# Reshaping a minibinder against a YciI family protein

The starting design was a 63-residue minibinder, with a helix and three strands, set against a YciI family protein from Alloalcanivorax.

Target sequence: MDYICLVYVDENRLASLPRAERDTLLAKTCDYRQALITEQHYQWGQWLPSARLATTLRHRDGGLRLRDGAAVPGDRQLALVVLLRARDLDQALRLAAGLPLVRLGCVEVRPLSEPAPWSRQGDAQGREAFVD

Starting binder: LNVIVLIILVDGIDDPAAVASYERDAADLNRRINELGYRLVQAFELQESESEGLALYFWRRRQ

Predicted structure:
Amino acid sequence: MDYICLVYVDENRLASLPRAERDTLLAKTCDYRQALITEQHYQWGQWLPSARLATTLRHRDGGLRLRDGAAVPGDRQLALVVLLRARDLDQALRLAAGLPLVRLGCVEVRPLSEPAPWSRQGDAQGREAFVD
Amino acid sequence: LNVIVLIILVDGIDDPAAVASYERDAADLNRRINELGYRLVQAFELQESESEGLALYFWRRRQ
Repeated sequence: MDYICLVYVDENRLASLPRAERDTLLAKTCDYRQALITEQHYQWGQWLPSARLATTLRHRDGGLRLRDGAAVPGDRQLALVVLLRARDLDQALRLAAGLPLVRLGCVEVRPLSEPAPWSRQGDAQGREAFVD
Repeated sequence: LNVIVLIILVDGIDDPAAVASYERDAADLNRRINELGYRLVQAFELQESESEGLALYFWRRRQ
């Protein structure tokens, strides 16, 4: 089964790390990603830039609107998205808790099931929802 | 820019007309981003409440 992992970090704490600690965090993240690949858990992942550079869209009342800033206010902002293959939710939670960035914030884990929850765009799960 | 990441807050996901409107706007947005030389590589749709959704889209520049 596939699980989306949403990693939120306190961007101030991340920015405050000494260079050596930041380098160690990066190295641990690369090592952990490789371990997940070797065990065939890692499916996909993407780092996000700072939420200070974010623009949020809102679809409301039949239209799409721009909104400055992050989607969720607060100290913790989305920094990494990872797609994992795991046997069950218990395994997915254990794997996600091992992500090094989680020490600077938290991780939210959600199962991705078929059919998609509310729109045809979600049915694809990266299978070309917009094609055809 | 190698990657485009977009987060969309979607109101009224329990209303089929609102979902249809969102789907049209999302498809048009994807078409425009494809025209800029990007390909959609991942999309996630999450339910935050009975009436609220969160969509995440990831495009990567074509080689």

The binder's first strand paired with the target strand carrying L57 and H59, and its helix lay against target H59 and the loop around W118. Its second and third strands covered the target's sheet, from W44 across to R110.

Every structure here is a model, and every effect on binding was computed from it rather than measured. A script chose the replacements, making each step on the current lead, the best design so far.

## Step 1: D25V/E45Q/L46E

Carrying D25V/E45Q/L46E, the binder formed a weaker predicted interaction than the starting design, which stayed the lead. Binder V25 could not keep the aspartate's hydrogen bond to target H59, while Q45 spread along the target's W118 loop. Binder E46 gained a salt bridge to target R110 but sat near the like-charged E108. The lost bond or the repulsion could have contributed.

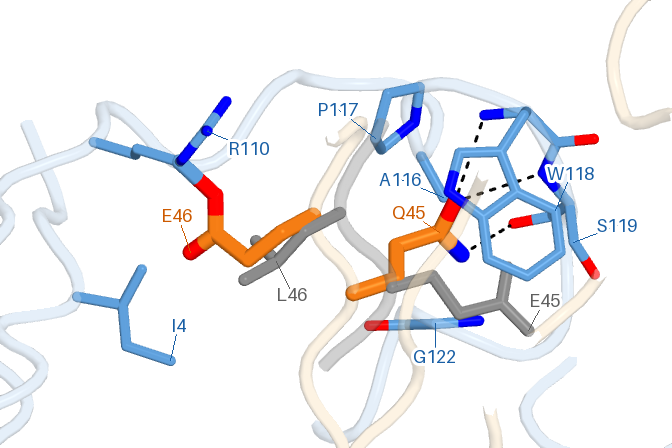
E45Q/L46E near target R110 and W118, with old side chains in gray, new ones in orange and target residues in blue. Only one of the repeated predictions is pictured each time, with dashes for its possible hydrogen bonds; the text goes by what most predictions agree on, which may be fewer bonds.

## Step 2: L6I

After L6I, the predicted affinity was higher, and this variant became the current lead. Isoleucine rested on target L57 just as leucine had, but binder V5 and I7 gained backbone hydrogen bonds to target T55. Side chains that branch next to the backbone favor strands, which may have helped extend the pairing.

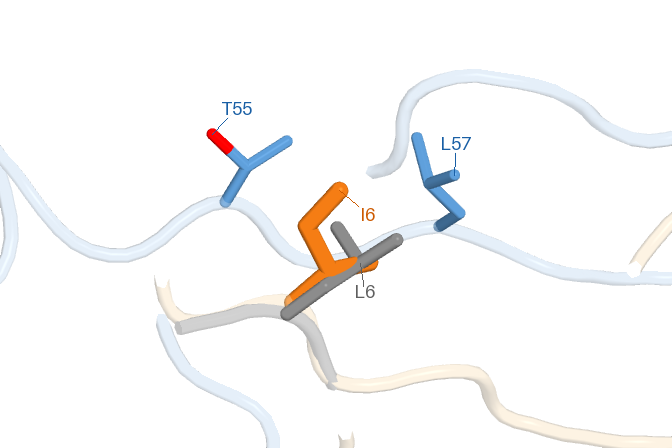
L6I beside target T55 and L57.

## Step 3: I13M/Y57S/F58W

The I13M/Y57S/F58W variant was predicted to be a far worse binder than the current lead and was dropped. Binder I13 had touched target W118, Y57 had grazed Q121, and F58 had lain against target W44, Q46, L48 and V81. The variant could not be placed reliably, so crowding by the larger tryptophan is only a guess.

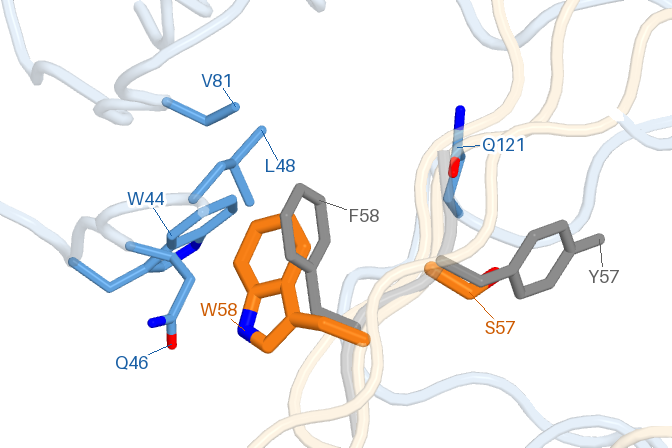
F58W and Y57S with target W44, Q46, V81 and Q121.

## Step 4: I6V/D11E/N30D

Taken as a set, I6V/D11E/N30D was expected to bind less tightly, so the lead stood. Binder V6 still met target L57, and E11 kept the salt bridges to target R58 and R60. Binder D30 lost the asparagine's contact with target F130. These modest differences did not single out a cause.

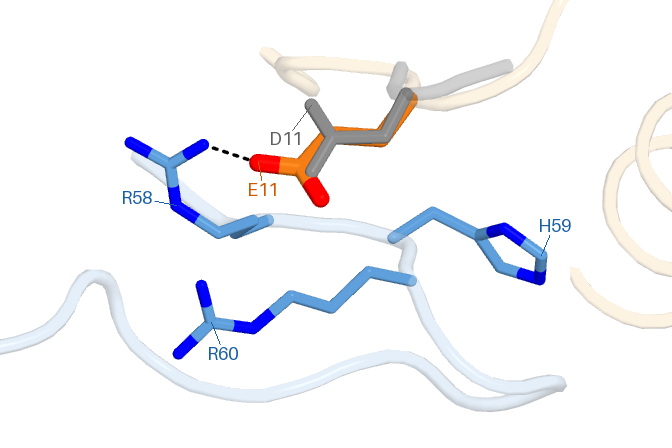
D11E next to target R58, H59 and R60.

## Step 5: Y57E

Within the binder, Y57E decreased the predicted affinity and was not kept. The tyrosine had only brushed target Q121, and glutamate found no lasting partner. Yet the backbone bonds to target T55 disappeared, suggesting that the ring helped support the binder's own sheet.

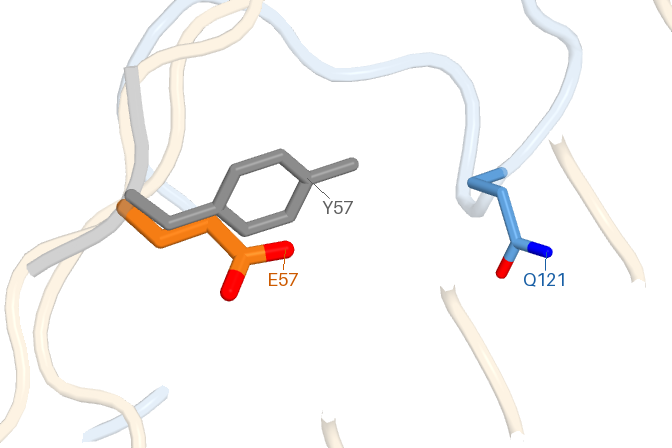
Y57E near target Q121.

## Step 6: E48I

With E48I, the modelled interaction was weaker than the current lead's, and the glutamate stayed. Binder E48 had formed a salt bridge with target R110, whereas isoleucine made no consistent contact. Leaving that arginine without its acidic partner probably mattered, and the pairing with target T55 was lost too.

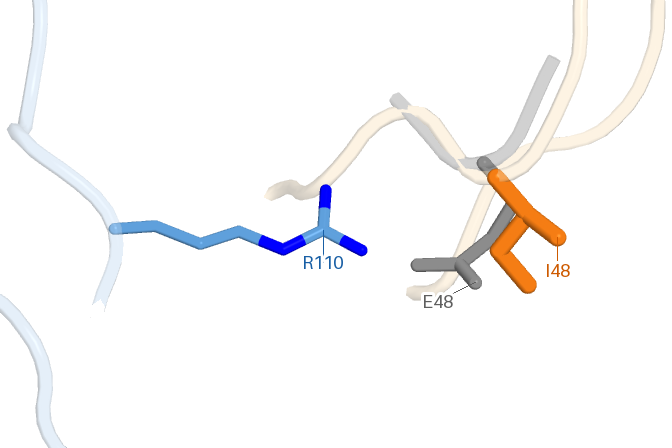
E48I beside target R110.

## Step 7: L9E/I13V/E48Q

After L9E/I13V/E48Q, the computed affinity was lower, leaving the lead unchanged. Binder E9 kept leucine's backbone bonds and turned a contact with target R67 into a salt bridge, while V13 still touched target W118. Binder Q48 offered target R110 only a neutral hydrogen bond, which may again point to the value of an acid there.

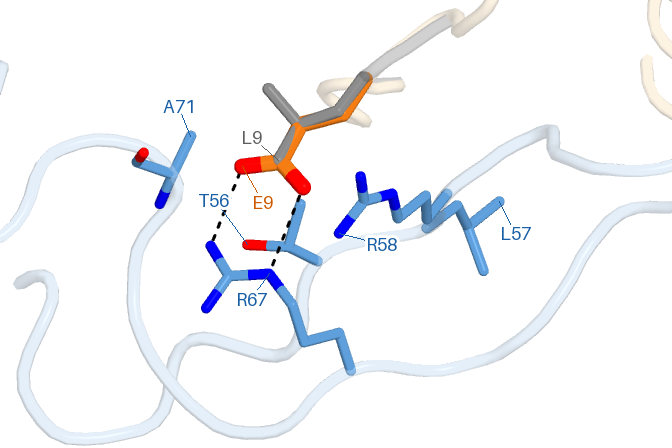
L9E among target T56, R58 and R67.

## Step 8: I13V/Q42R/L54M

The I13V/Q42R/L54M variant came out about as good a predicted binder as the current lead and did not displace it. Binder V13 and R42 retained their predecessors' contacts with target W118 and W44, respectively. Binder M54 reached toward target L6 and Y8 but, like leucine, only skimmed the surface.

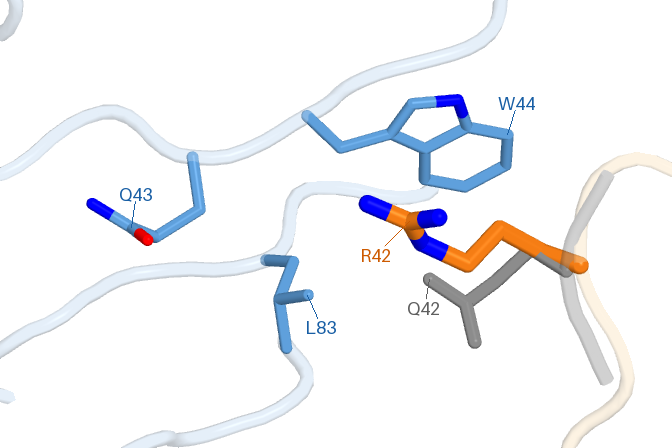
Q42R with target Q43, W44 and L83.

## Step 9: L46M

On its own, L46M was expected to bind about as tightly as the current lead, so leucine stayed. Binder M46 preserved the packing against target I4 and R110 and the backbone bond to W118. One medium-sized hydrophobic side chain seemed able to stand in for another.

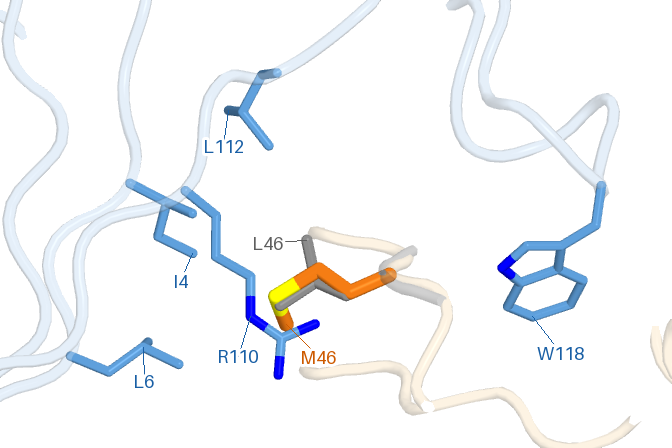
L46M among target I4, R110 and W118.

## Step 10: L9Y/V10L/V19R

The L9Y/V10L/V19R change sharply decreased the binder's predicted affinity and was discarded. Binder Y9 traded target R67 for A71, L10 lost valine's hold on target W118, and R19 gave up a faint contact with that loop. The binder shifted and shed backbone bonds to target T55 and L57, perhaps because the bulkier pair disturbed the first strand.

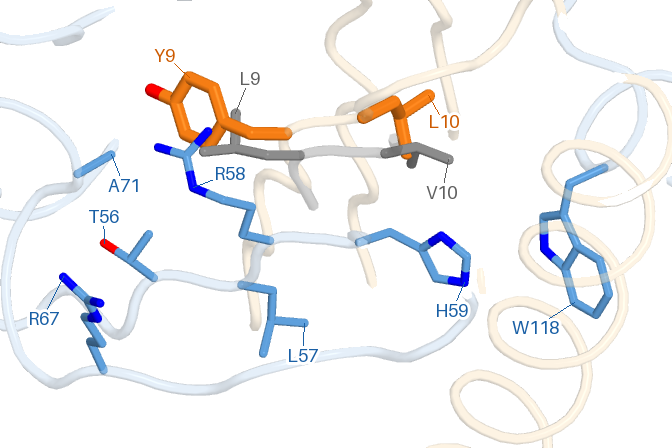
L9Y/V10L with target T56, R58, H59 and W118.

## Step 11: V10E

Carrying V10E, the binder formed a far weaker predicted interaction, and the lead stood. Valine had nestled against target W118. Glutamate instead formed salt bridges with target R58 and R60 and a backbone bond to H59, the partners of binder D11 in the lead. Binder V5 also moved from target L48 to L57, suggesting that the strand had slipped out of register.

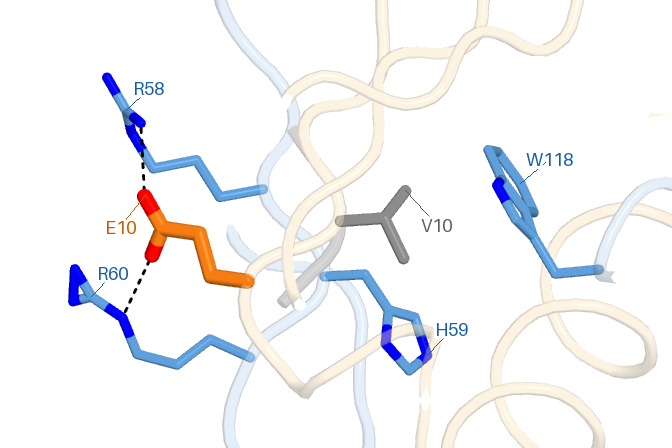
V10E with target R58, H59, R60 and W118.

## Step 12: L54R

After L54R, the predicted affinity was higher, and the current lead now carried L6I/L54R. Leucine had scarcely reached target W118, but arginine hydrogen-bonded to target Y8 and formed a salt bridge with E108. These links apparently outweighed two new like-charge encounters, binder R54 with target R110 and binder E48 with target E108.

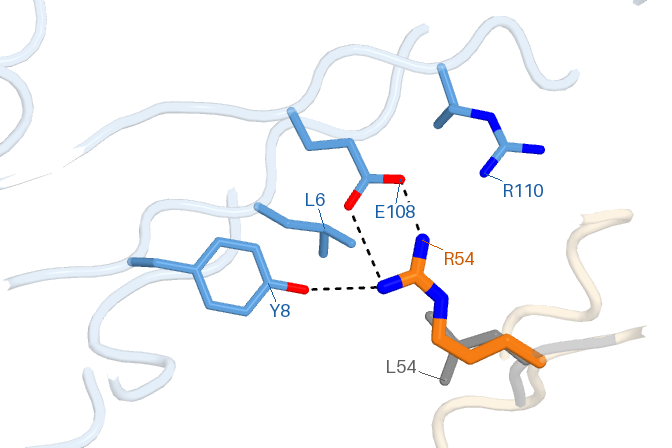
L54R among target Y8, E108 and R110.

## Step 13: E35A

The E35A variant was modelled as roughly as good a binder as the current lead and was not adopted at this step. Neither side chain at this binder helix position made a lasting contact with the target, which fits the neutral result.

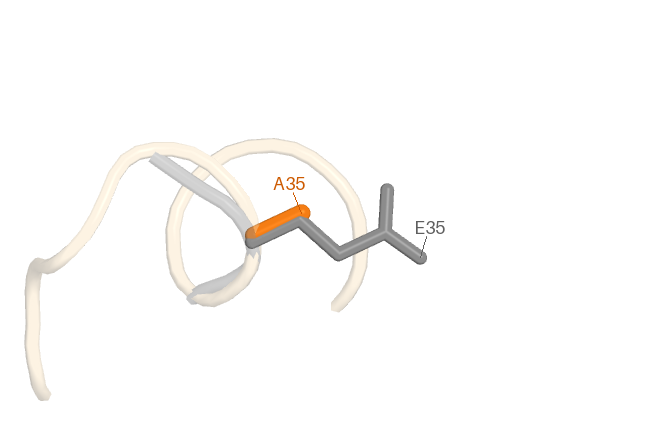
E35A, with no target residue close enough to be drawn.

## Step 14: L46Q

Taken alone, L46Q was expected to bind far less tightly than the current lead and was set aside. Binder Q46 kept the contact with target R110 and the backbone bond to W118, but the pairing with target T55 was lost. The local contacts did not explain so large a drop. Since methionine was tolerated and glutamate appeared in a weaker variant, this site probably prefers a hydrophobic side chain.

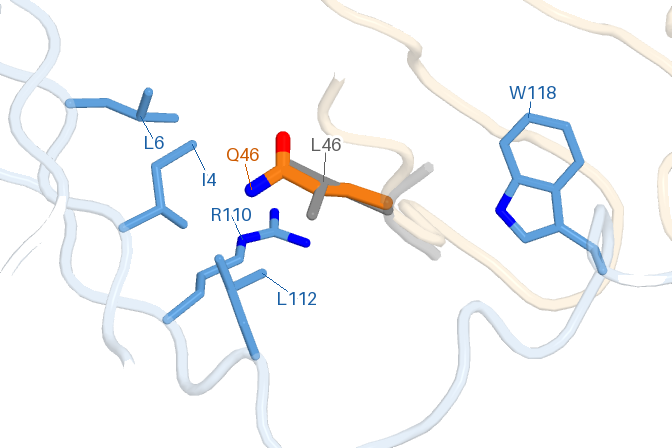
L46Q among target I4, R110 and W118.

## Step 15: Q42L

The Q42L change lowered the binder's computed affinity, so glutamine stayed. Leucine still lay on target W44 and added R127, but binder F44 lost its own contact with that tryptophan. Arginine had been tolerated here in combination, so a long polar side chain may suit the position better.

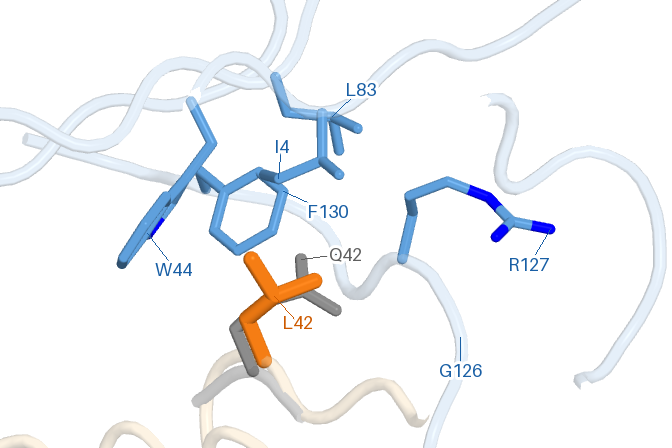
Q42L near target W44 and R127.

## Step 16: V5I/E23K/F44Y

With V5I/E23K/F44Y, the predicted interaction was weaker than that of the current lead, which was retained. Binder I5 lost valine's backbone bond to target T55, and K23 lost glutamate's hydrogen bond to target S119. Binder Y44 kept target I4 and L112 but let go of W44 and L83. Its hydroxyl may fit that hydrophobic patch poorly, though all three replacements cost contacts.

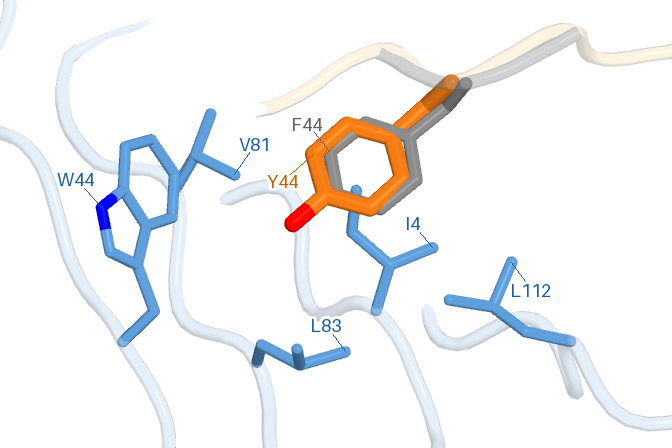
F44Y with target I4, W44, L83 and L112.

## Step 17: A26K

After A26K, the predicted affinity was about the same, and alanine stayed. It had just grazed target Q121, whereas lysine reached target F130. Meanwhile binder E45 lost contacts with target Q121 and G122, so the changes may have offset each other.

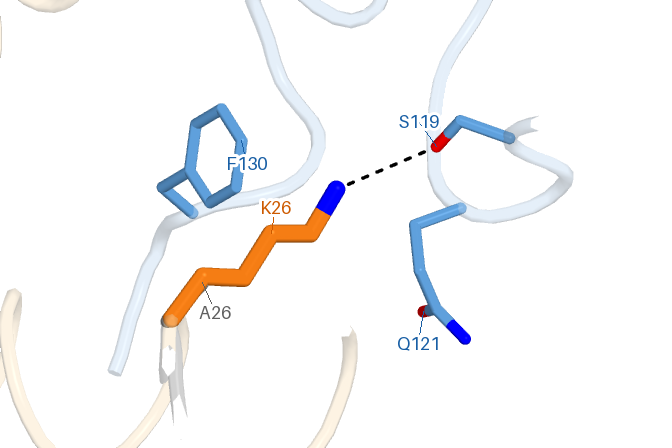
A26K near target S119, Q121 and F130.

## Step 18: D25H/N30D/E35A

The D25H/N30D/E35A variant was a better predicted binder than the current lead and took its place. Binder H25 lay against target H59 and L64 as aspartate had, though without the hydrogen bond. Binder positions 30 and 35 had no stable target contact before or after. E35A alone had been neutral, which hints at the other two, but the contacts did not explain the gain.

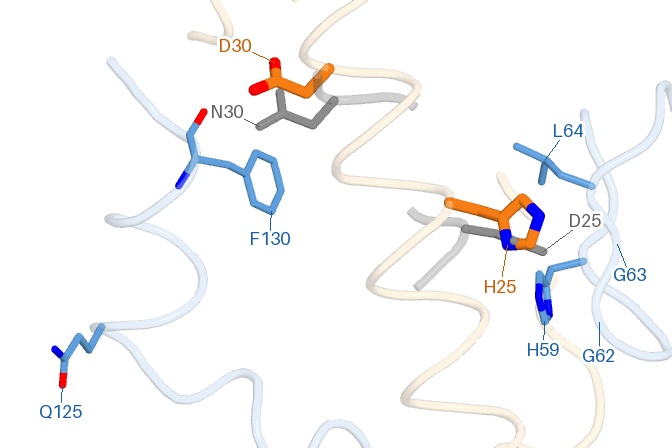
D25H/N30D with target H59, L64 and F130.

## Step 19: F44L

By itself, F44L was expected to bind far less tightly than the current lead and was not kept. The binder's phenylalanine had spanned target I4, W44, L83 and L112, while leucine reached only I4. Hydrophobicity alone was apparently not enough, and the patch seemed to need the breadth of the ring.

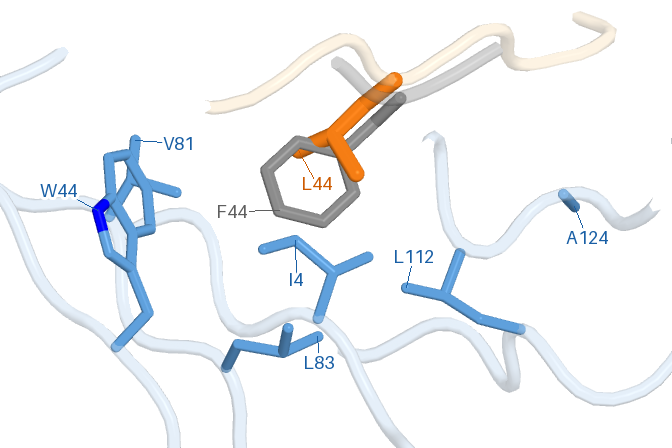
F44L facing target I4, W44, L83 and L112.

## The final design

The best design overall came from step 18 and carried L6I/D25H/N30D/E35A/L54R. It had a confidently modelled interface and was predicted to bind far better than the start.

Final binder: LNVIVIIILVDGIDDPAAVASYERHAADLDRRINALGYRLVQAFELQESESEGRALYFWRRRQ

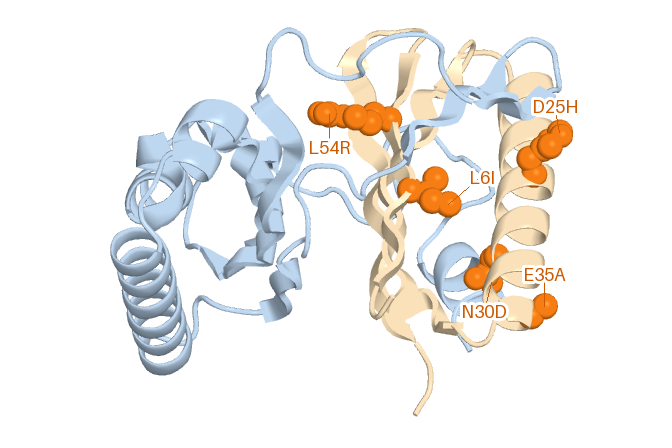
The final complex, with the target in pale blue, the binder in pale orange and side chains that differ from the start as orange spheres.

## What this target wants

The predictions favor a binder strand paired along target T55, L57 and H59. Isoleucine at binder position 6 extended that pairing, and the T55 bonds vanished in several weaker variants. Valine at binder position 10 belongs against target W118, with the acid that meets target R58 placed next door at 11.

On the target's sheet, the predictions favor phenylalanine at binder position 44, covering target I4, W44, L83 and L112, and leucine or methionine at 46. Target R110 and E108 call for complementary charges, supplied by binder E48 and R54, with the arginine also reaching target Y8. Binder Y57 and a polar residue at 42 appear worth keeping. Binder F58 and H25 also sat in the final interface, though neither position was tested alone.

The predictions argue against shrinking binder F44, making position 46 polar, removing the acid at 48, or putting one at 10 or 57. New salt bridges appeared in both stronger and weaker variants, so one is best judged by whether the strand pairing and hydrophobic packing survive it.